# Reshaping a minibinder against glutathione peroxidase

The surface this binder covers, on glutathione peroxidase from Geodia barretti, combines nonpolar side chains from helices and strands, stretches of accessible backbone, and loops carrying charged residues. The binder is an 82-residue miniprotein. All structures here are computed, and so is every verdict on whether a change strengthens, weakens or maintains binding.

Target sequence: MRNEVSLQKYRGQVTLVVNVASQCGYTDLNYRELVELQDEFSREGFTVLAFPCNQFGEQEPGSMAEITEFTRSYGINFPLFSKVDVSGRDASAVYSFLHESTRTLPQWNFGKYLVGQKWGREAILFGEGRFFRHSPGRQILAGQTTHGTITRQPL

Starting binder: MLSRAERRRQRRLAKRVLKRLLRVLVGEDDEEYQETLAAFDAMSDEDGGPVEGIQVDKNGDVTVSYADIDYEDYLDALAEEE

Folding the sequences together gives this model.
């Protein structure tokens, strides 16, 4: 396998890393929105990278053949990777890297990491009572509430 | 690496994607929508921000986070999944 070819494939792109599942209440909306997102932005250097994962509610139990067949009706237009773990001892390389780098893990199906090649020095993590700094000389104050608390949007 | 101009183009693209996602996740009238975009705008073009994590819990609650990452290490990790 040529790693140089794989790296060049995504180099310079904005990527959206998403852990997906076929049997989640959020499945239909997320796949439709992800297909639209890919269709809208792919020619500008954007790619959705979808990773099936069974760790949240056991909602992706099928084989890759079953998962692939399920997704056909959505017209998936982005890479769908082999099923992975996103956390734990056997977490995939991508999710291990994102965990180490961000100090976050997906909390449920359809967690999303929007990744680019440098557009900021600051890390801002808003969790309940948590804060997080990656850039020298800057600190985000503790006590802020979580971002994106609650619209009951299925995603 | 990318030129300064290309980094700015990539950042503008990322912001458009982020706005699209936030519209679906929280809605344009929500304070979290505005706060997230303001935080994104505060990051320097020159220093590029690598990751914005958007997590949804089992109750539909959304958390947004930001981190600076080593982009070459990210690409290496992606190559392992292929």
């Amino acid at each position: 396998m040529r790693n140089e070819v794989s790296l060049q494939k995504y180099r310079g792109q904005v990527t959206l890393v998403v852990n997906v599942a076929s049997q989640c209440g959020y499945t239909d909306l997320n796949y439709r929105e992800l297909v639209e997102l890919q269709d809208e932005f792919s020619r500008e250097g954007f790619t959705v990278l979808a990773f099936p994962c069974n760790q949240f509610g056991e909602q992706e139990p099928g084989s890759m053949a079953e998962i692939t067949e399920f997704t056909r009706s959505y017209g998936i237009n982005f890479p769908l990777f082999s099923k992975v773990d996103v956390s734990g001892r056997d977490a995939s390389a991508v999710y291990s890297f994102l965990h180490e780098s961000t100090r976050t893990l997906p909390q449920w199906n359809f967690g999303k990491y929007l990744v680019g090649q440098k557009w900021g020095r600051e890390a801002i993590l808003f969790g309940e009572g948590r804060f997080f700094r990656h850039s020298p000389g800057r600190q985000i104050l503790a006590g802020q509430t979580t971002h994106g608390t609650i619209t009951r949007q299925p995603l | 690496m990318l030129s300064r101009a290309e980094r700015r183009r990539q950042r503008r693209l990322a912001k458009r994607v982020l706005k699209r996602l936030l519209r679906v996740l929280v809605g344009e009238d929500d304070e979290e929508y505005q706060e997230t975009l303001a935080a994104f705008d505060a990051m320097s073009d020159e220093d590029g921000g690598p990751v914005e994590g958007i997590q949804v819990d089992k109750n539909g609650d959304v958390t947004v986070s930001y981190a600076d990452i080593d982009y070459e290490d990210y690409l290496d990790a992606l190559a392992e999944e292929e």

Each round makes one or more swaps in the incumbent, the best binder so far, and compares the variant with it.

## Round 1: T63Q

In which direction, if any, does T63Q move binding?

Result: Predicted binding moves neither way. In the binder's second strand, threonine only grazes target H147. The longer glutamine also brushes target G148 and T149 but takes no firm hold. The binder resettles, and its D76 gains a salt bridge to target R2, with no net benefit.

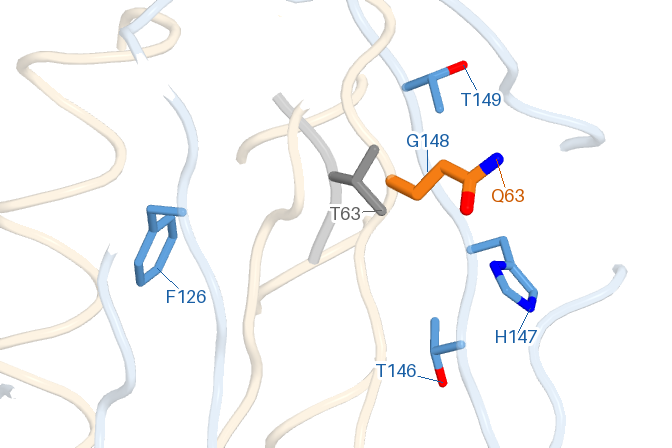
T63Q near target H147, G148 and T149, with the old side chain gray, the new one orange and target residues blue. Only one of the repeated predictions is pictured each time, with dashes for its possible hydrogen bonds; the text counts only contacts that most of the models share.

## Round 2: Y71F

Does Y71F tend to improve or spoil binding?

Result: It seems to do neither in the prediction. Removing the hydroxyl from this third-helix tyrosine ends its hydrogen bonds to the backbone of target Y10, G12 and Q13. The ring still rests against target G116 and Q117, suggesting that the hydroxyl is dispensable.

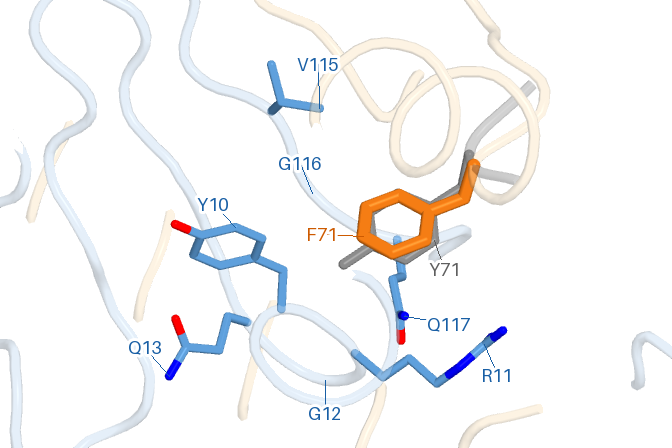
Y71F beside target Y10, G12, Q13, G116 and Q117.

## Round 3: G60H

What happens to binding with G60H?

Result: Modelled binding stays put. This second-strand glycine makes a backbone hydrogen bond to target Y26. With histidine, the binder sits differently and the position has no lasting contact, so that bond appears expendable.

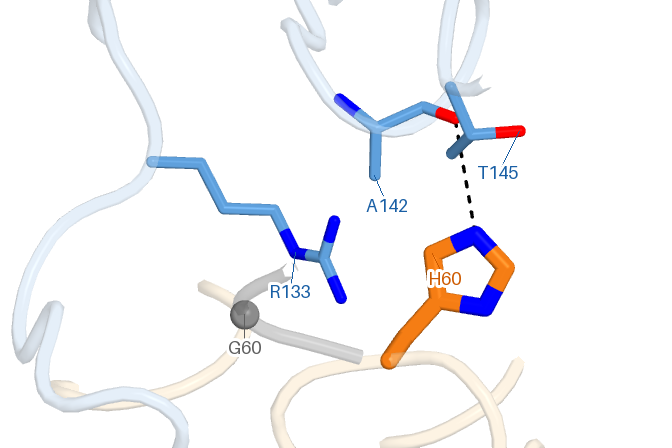
G60H with target R133, A142 and T145, the old binder overlaid on the new pose.

## Round 4: D45Y

Does the D45Y variant gain or lose affinity?

Result: Neither gain nor loss is predicted. The binder's loop aspartate skims target K118 and W119, and tyrosine merely skims W119 and G120. The larger ring apparently finds nowhere to settle.

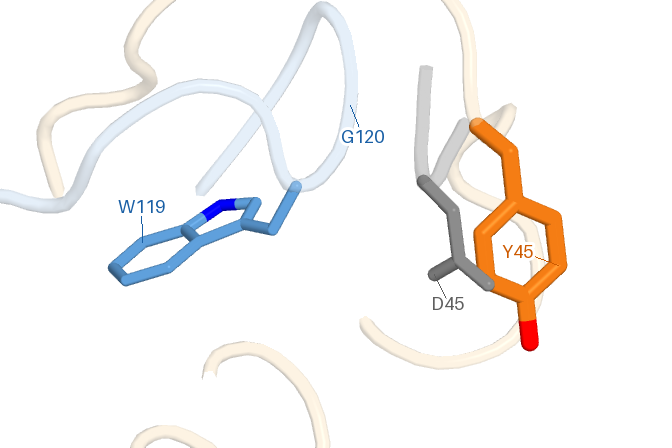
D45Y near target W119 and G120.

## Round 5: A42K

Which way does A42K shift binding?

Result: The calculation shows no shift. Neither alanine nor lysine at this site in the binder's second helix keeps contact with the target, so the added charge has no evident partner there.

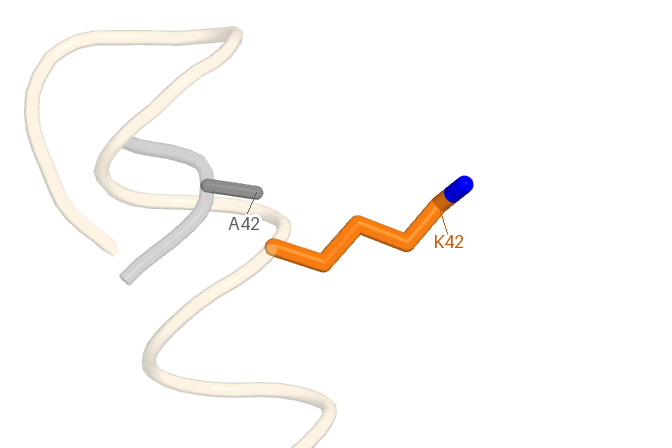
A42K, with no target residue close enough to draw.

## Round 6: A42Y

Is A42Y likely to help or harm binding?

Result: It is expected to do neither. Tyrosine engages the target no more than alanine does. Together with the lysine variant, this suggests a tolerant position outside the interface.

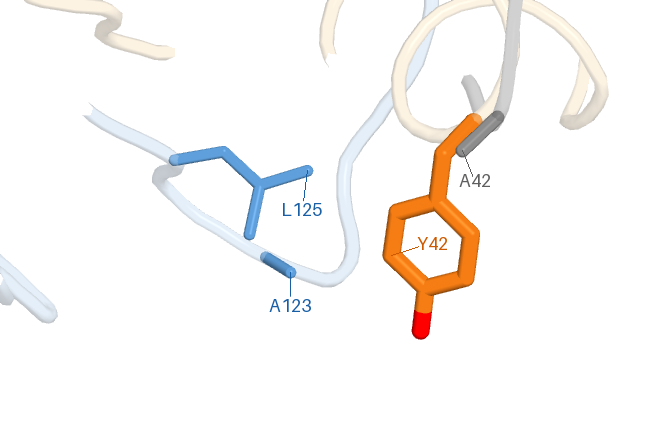
A42Y with target A123 and L125.

## Round 7: R16L+L25M

What becomes of binding with R16L+L25M?

Result: Predicted binding holds steady. In the binder's first helix, leucine 16 retains the arginine's contact with target F41 but gives up its salt bridge to target E44. Methionine 25 leans on target K112, whereas the old leucine met L155. The swaps may each be harmless, or they may offset one another.

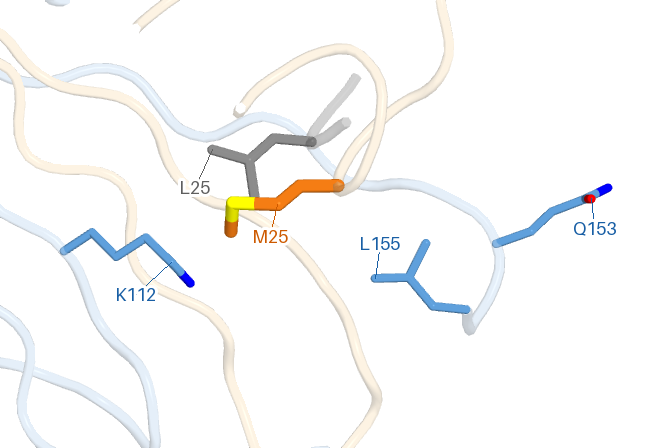
L25M among target K112, Q153 and L155.

## Round 8: L2R+L75F

Does L2R+L75F lose or gain affinity relative to the incumbent?

Result: It loses predicted affinity. Near the binder's N-terminus, leucine 2 lies against target G12 and Q117, while arginine finds no stable partner. In the third helix, phenylalanine 75 keeps the leucine's contacts with target Y10 and R11 and adds packing and backbone hydrogen bonds with L7 and Q8. However, the binder moves, and its A77 and L78 part from target A93 and Y10, respectively. Either the lost leucine contact or the bulkier ring could be responsible.

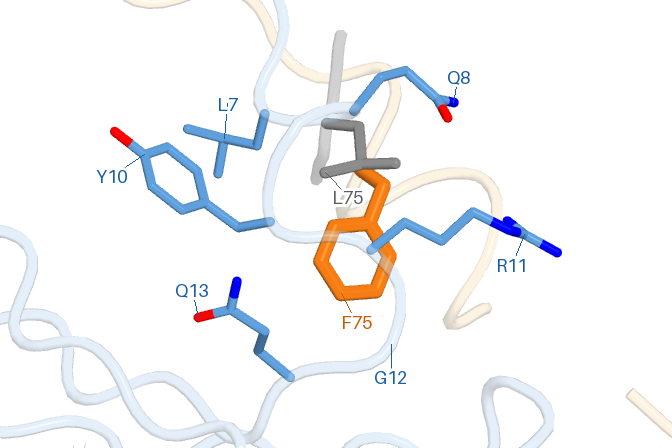
L75F alongside target L7, Q8, Y10 and R11.

## Round 9: V17N+E80H

In which direction does V17N+E80H take binding?

Result: Sharply downward, by prediction. In the incumbent, first-helix V17 nestles against target F41, F46 and L114, and third-helix E80 touches target A93. The variant cannot be placed reliably, so its contacts are unknown. A polar asparagine in that greasy patch is a plausible cause, although the histidine may contribute.

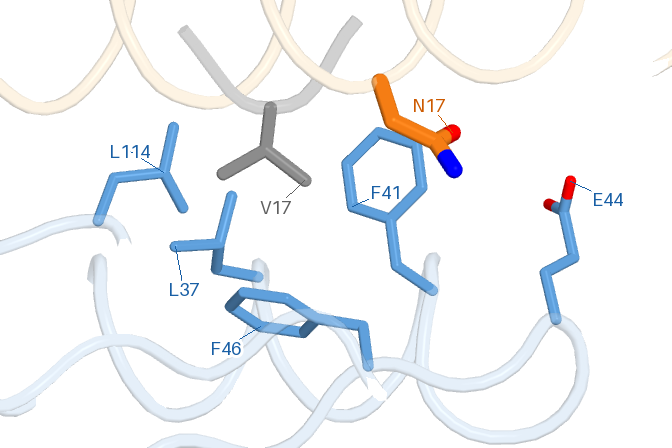
V17N near target F41, F46 and L114, the variant overlaid on the earlier design's pose.

## Round 10: V56Y

Does V56Y tend to strengthen or weaken binding?

Result: Neither, according to the model. This first-strand valine contacts target Y26 and forms a backbone hydrogen bond with target W108. In a shifted arrangement, tyrosine only brushes target W108, N109 and F110, which suggests that this end of the strand contributes little.

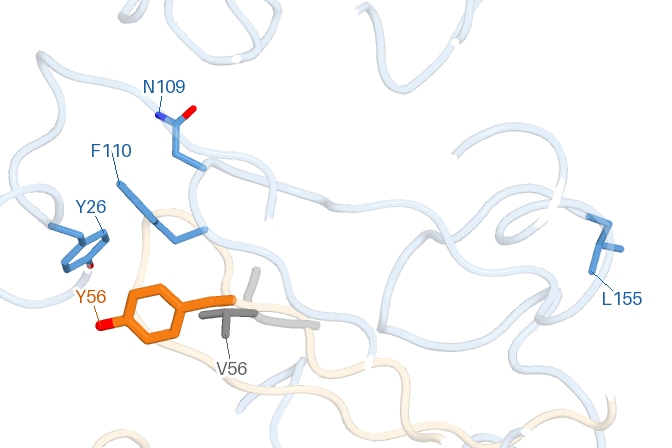
V56Y with target Y26, N109 and F110.

## Round 11: E32L+D61N

What happens to binding when E32L+D61N is introduced?

Result: Predicted binding increases, and the variant becomes the incumbent. Second-helix glutamate 32 only grazes target T145, T146 and H147, whereas leucine settles against target I150 as the binder repositions. Second-strand residue 61 goes from faint contact with I150 to nothing lasting. The new nonpolar pairing is a likely explanation, but the pair also removes negative charge, and neither swap is tested alone.

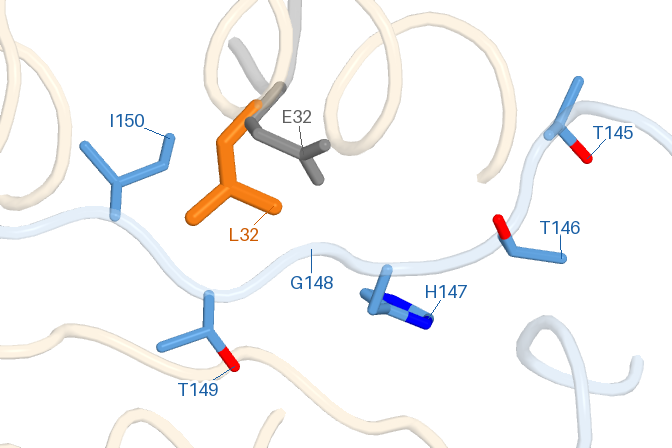
E32L near target T145, T146, H147 and I150.

## Round 12: E52F

Does the E52F variant gain or lose affinity?

Result: It gains predicted affinity and takes over as incumbent. Both residues at this first-strand position make the same backbone hydrogen bond with target L114, so the direct contact does not explain the gain. Elsewhere, binder P50 gains a backbone bond to target G116, and binder L18 and R7 reach target L114 and W119, respectively, while binder Q10 loses contacts. Phenylalanine may suit the nonpolar surroundings better than a carboxylate and help seat the strand.

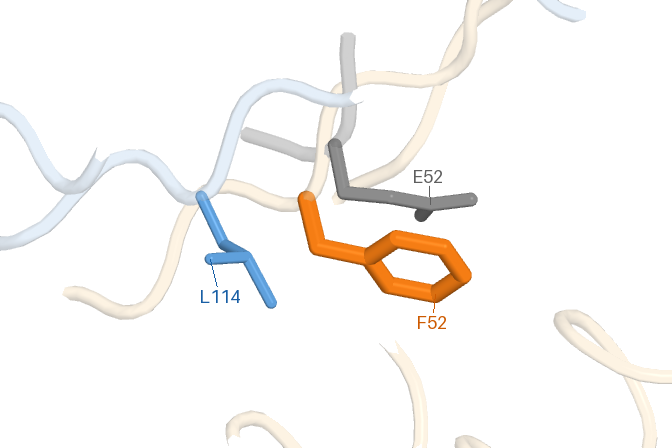
E52F beside target L114.

## Round 13: F52D+I54Y

Which way does binding move with F52D+I54Y?

Result: Computed binding deteriorates greatly. The incumbent's first strand pairs with the target backbone, F52 with L114 and I54 with K112. Those hydrogen bonds vanish as the binder shifts, leaving aspartate against target L114 and I124, and tyrosine against target F126. Broken strand pairing probably accounts for the loss. Aspartate is a poor strand former and tyrosine adds bulk, so either could be the cause.

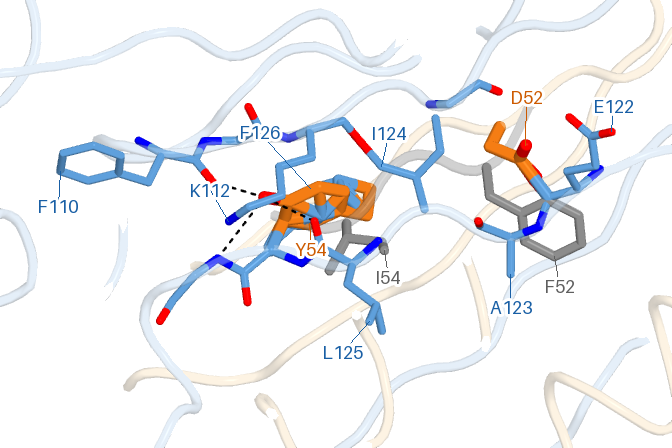
F52D+I54Y with target K112, L114, I124 and F126.

## Round 14: P50Y

Does P50Y tend to improve or spoil binding?

Result: It tends to improve predicted binding, and the swap is carried forward. The first-strand proline touches target G116 and W119. Tyrosine preserves the backbone bond to G116 and spreads across target V115, G116, Q117 and K118. Nearby, binder G48 gains a backbone bond to target K118, and binder D45 meets target R121. Broader coverage and release from proline's backbone constraints may both help extend the pairing.

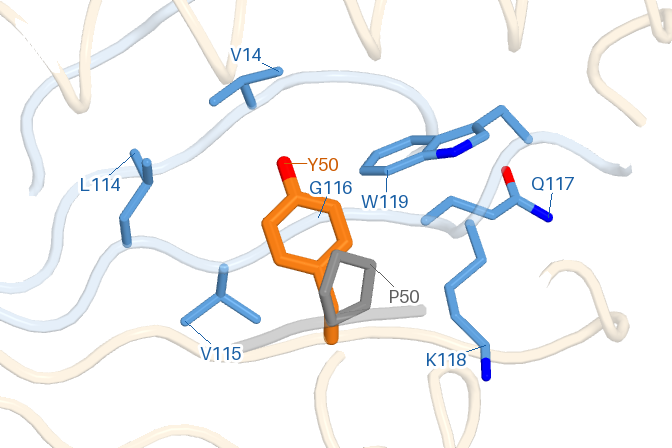
P50Y along target V115, G116, Q117 and K118.

## Round 15: Q10E

What does Q10E do to binding?

Result: Binding is expected to stay level. The first-helix glutamine rests on target V14, while glutamate only loosely approaches target G12, Q13, V14 and W119. The glutamine's contact seems to matter little in this incumbent.

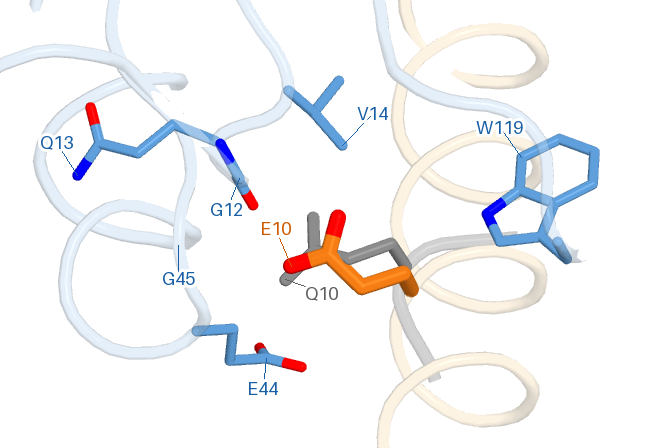
Q10E near target G12, Q13, V14 and W119.

## Round 16: A14S+E35Y

Does A14S+E35Y gain or lose affinity against the incumbent?

Result: The prediction shows neither gain nor loss. In the first helix, serine loosens the alanine's contact with target V14. In the second, tyrosine 35 only skirts target I150, just as glutamate does, so the extra ring apparently goes unused.

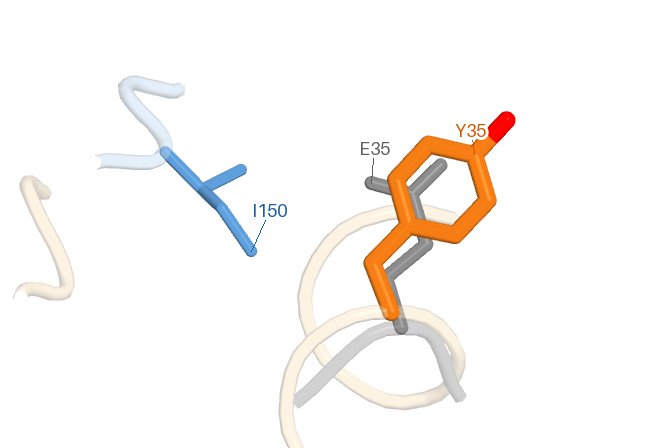
E35Y near target I150.

## Round 17: D45K

In which direction does D45K change binding?

Result: No directional change is predicted. In this incumbent, the loop aspartate has a salt bridge and a hydrogen bond to target R121. Lysine loses both and merely grazes target W119, G120 and R121. Binder R7 gains a hydrogen bond to the backbone of target W119, which may compensate, or the exposed salt bridge may simply be worth little.

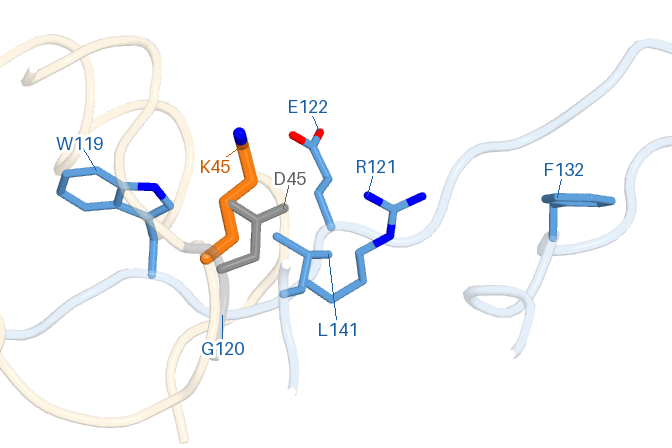
D45K beside target W119, G120 and R121.

## Round 18: V17I+N61D

Does V17I+N61D help or harm binding?

Result: It appears to do neither in the model. First-helix isoleucine keeps the valine's contacts with target F41 and F46 and also reaches L114, consistent with a patch that accepts branched nonpolar side chains. Residue 61 stays clear of the target in either form. That restoring aspartate is tolerated hints that E32L drives the gain in round 11, though the accompanying V17I leaves this unproven.

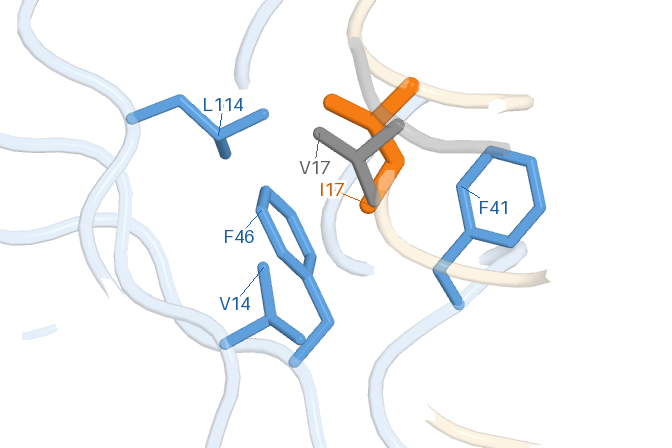
V17I among target V14, F41, F46 and L114.

## The overall best design

The best design is the round 14 variant, carrying E32L+D61N+E52F+P50Y. It is predicted to bind far better than the starting binder, and its interface is modelled with confidence.

Final binder: MLSRAERRRQRRLAKRVLKRLLRVLVGEDDELYQETLAAFDAMSDEDGGYVFGIQVDKNGNVTVSYADIDYEDYLDALAEEE

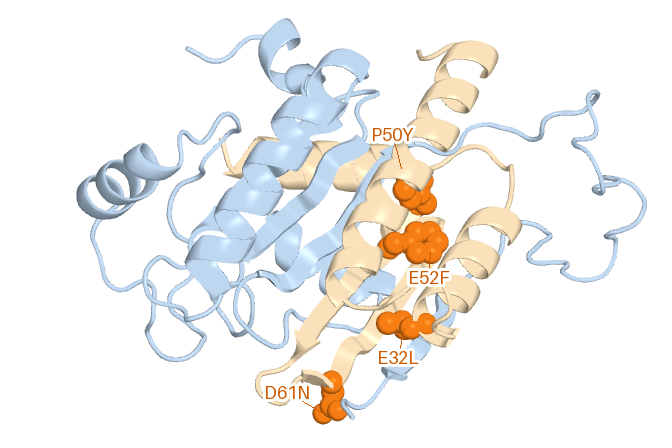
The final complex, with the target pale blue, the binder pale orange and side chains that differ from the start as orange spheres.

## What this target wants from a binder

The predictions favor a strand that pairs with the target's backbone, joining binder residues 48, 50, 52 and 54 to target K118, G116, L114 and K112, respectively. Aromatic side chains are favored at binder positions 50 and 52, with isoleucine retained at 54. Leucine at 32, facing target I150, is also favored, though only tested in a pair.

In the binder's first helix, the models favor valine or isoleucine at 17 against target F41 and F46, flanked by nonpolar L13 and L21. In the third helix, binder Y74 and L78 cover target F97 and V94, and binder E81 hydrogen-bonds around target S92. These residues are never swapped, so their importance is inferred from structure alone.

The combinations to avoid, by prediction, are V17N+E80H, F52D+I54Y and, less severely, L2R+L75F. Adding bulk where a side chain scarcely reaches the target brings no computed benefit, and several peripheral hydrogen bonds and salt bridges appear replaceable. Overall, the predictions favor intact strand pairing supported by well-fitted nonpolar side chains.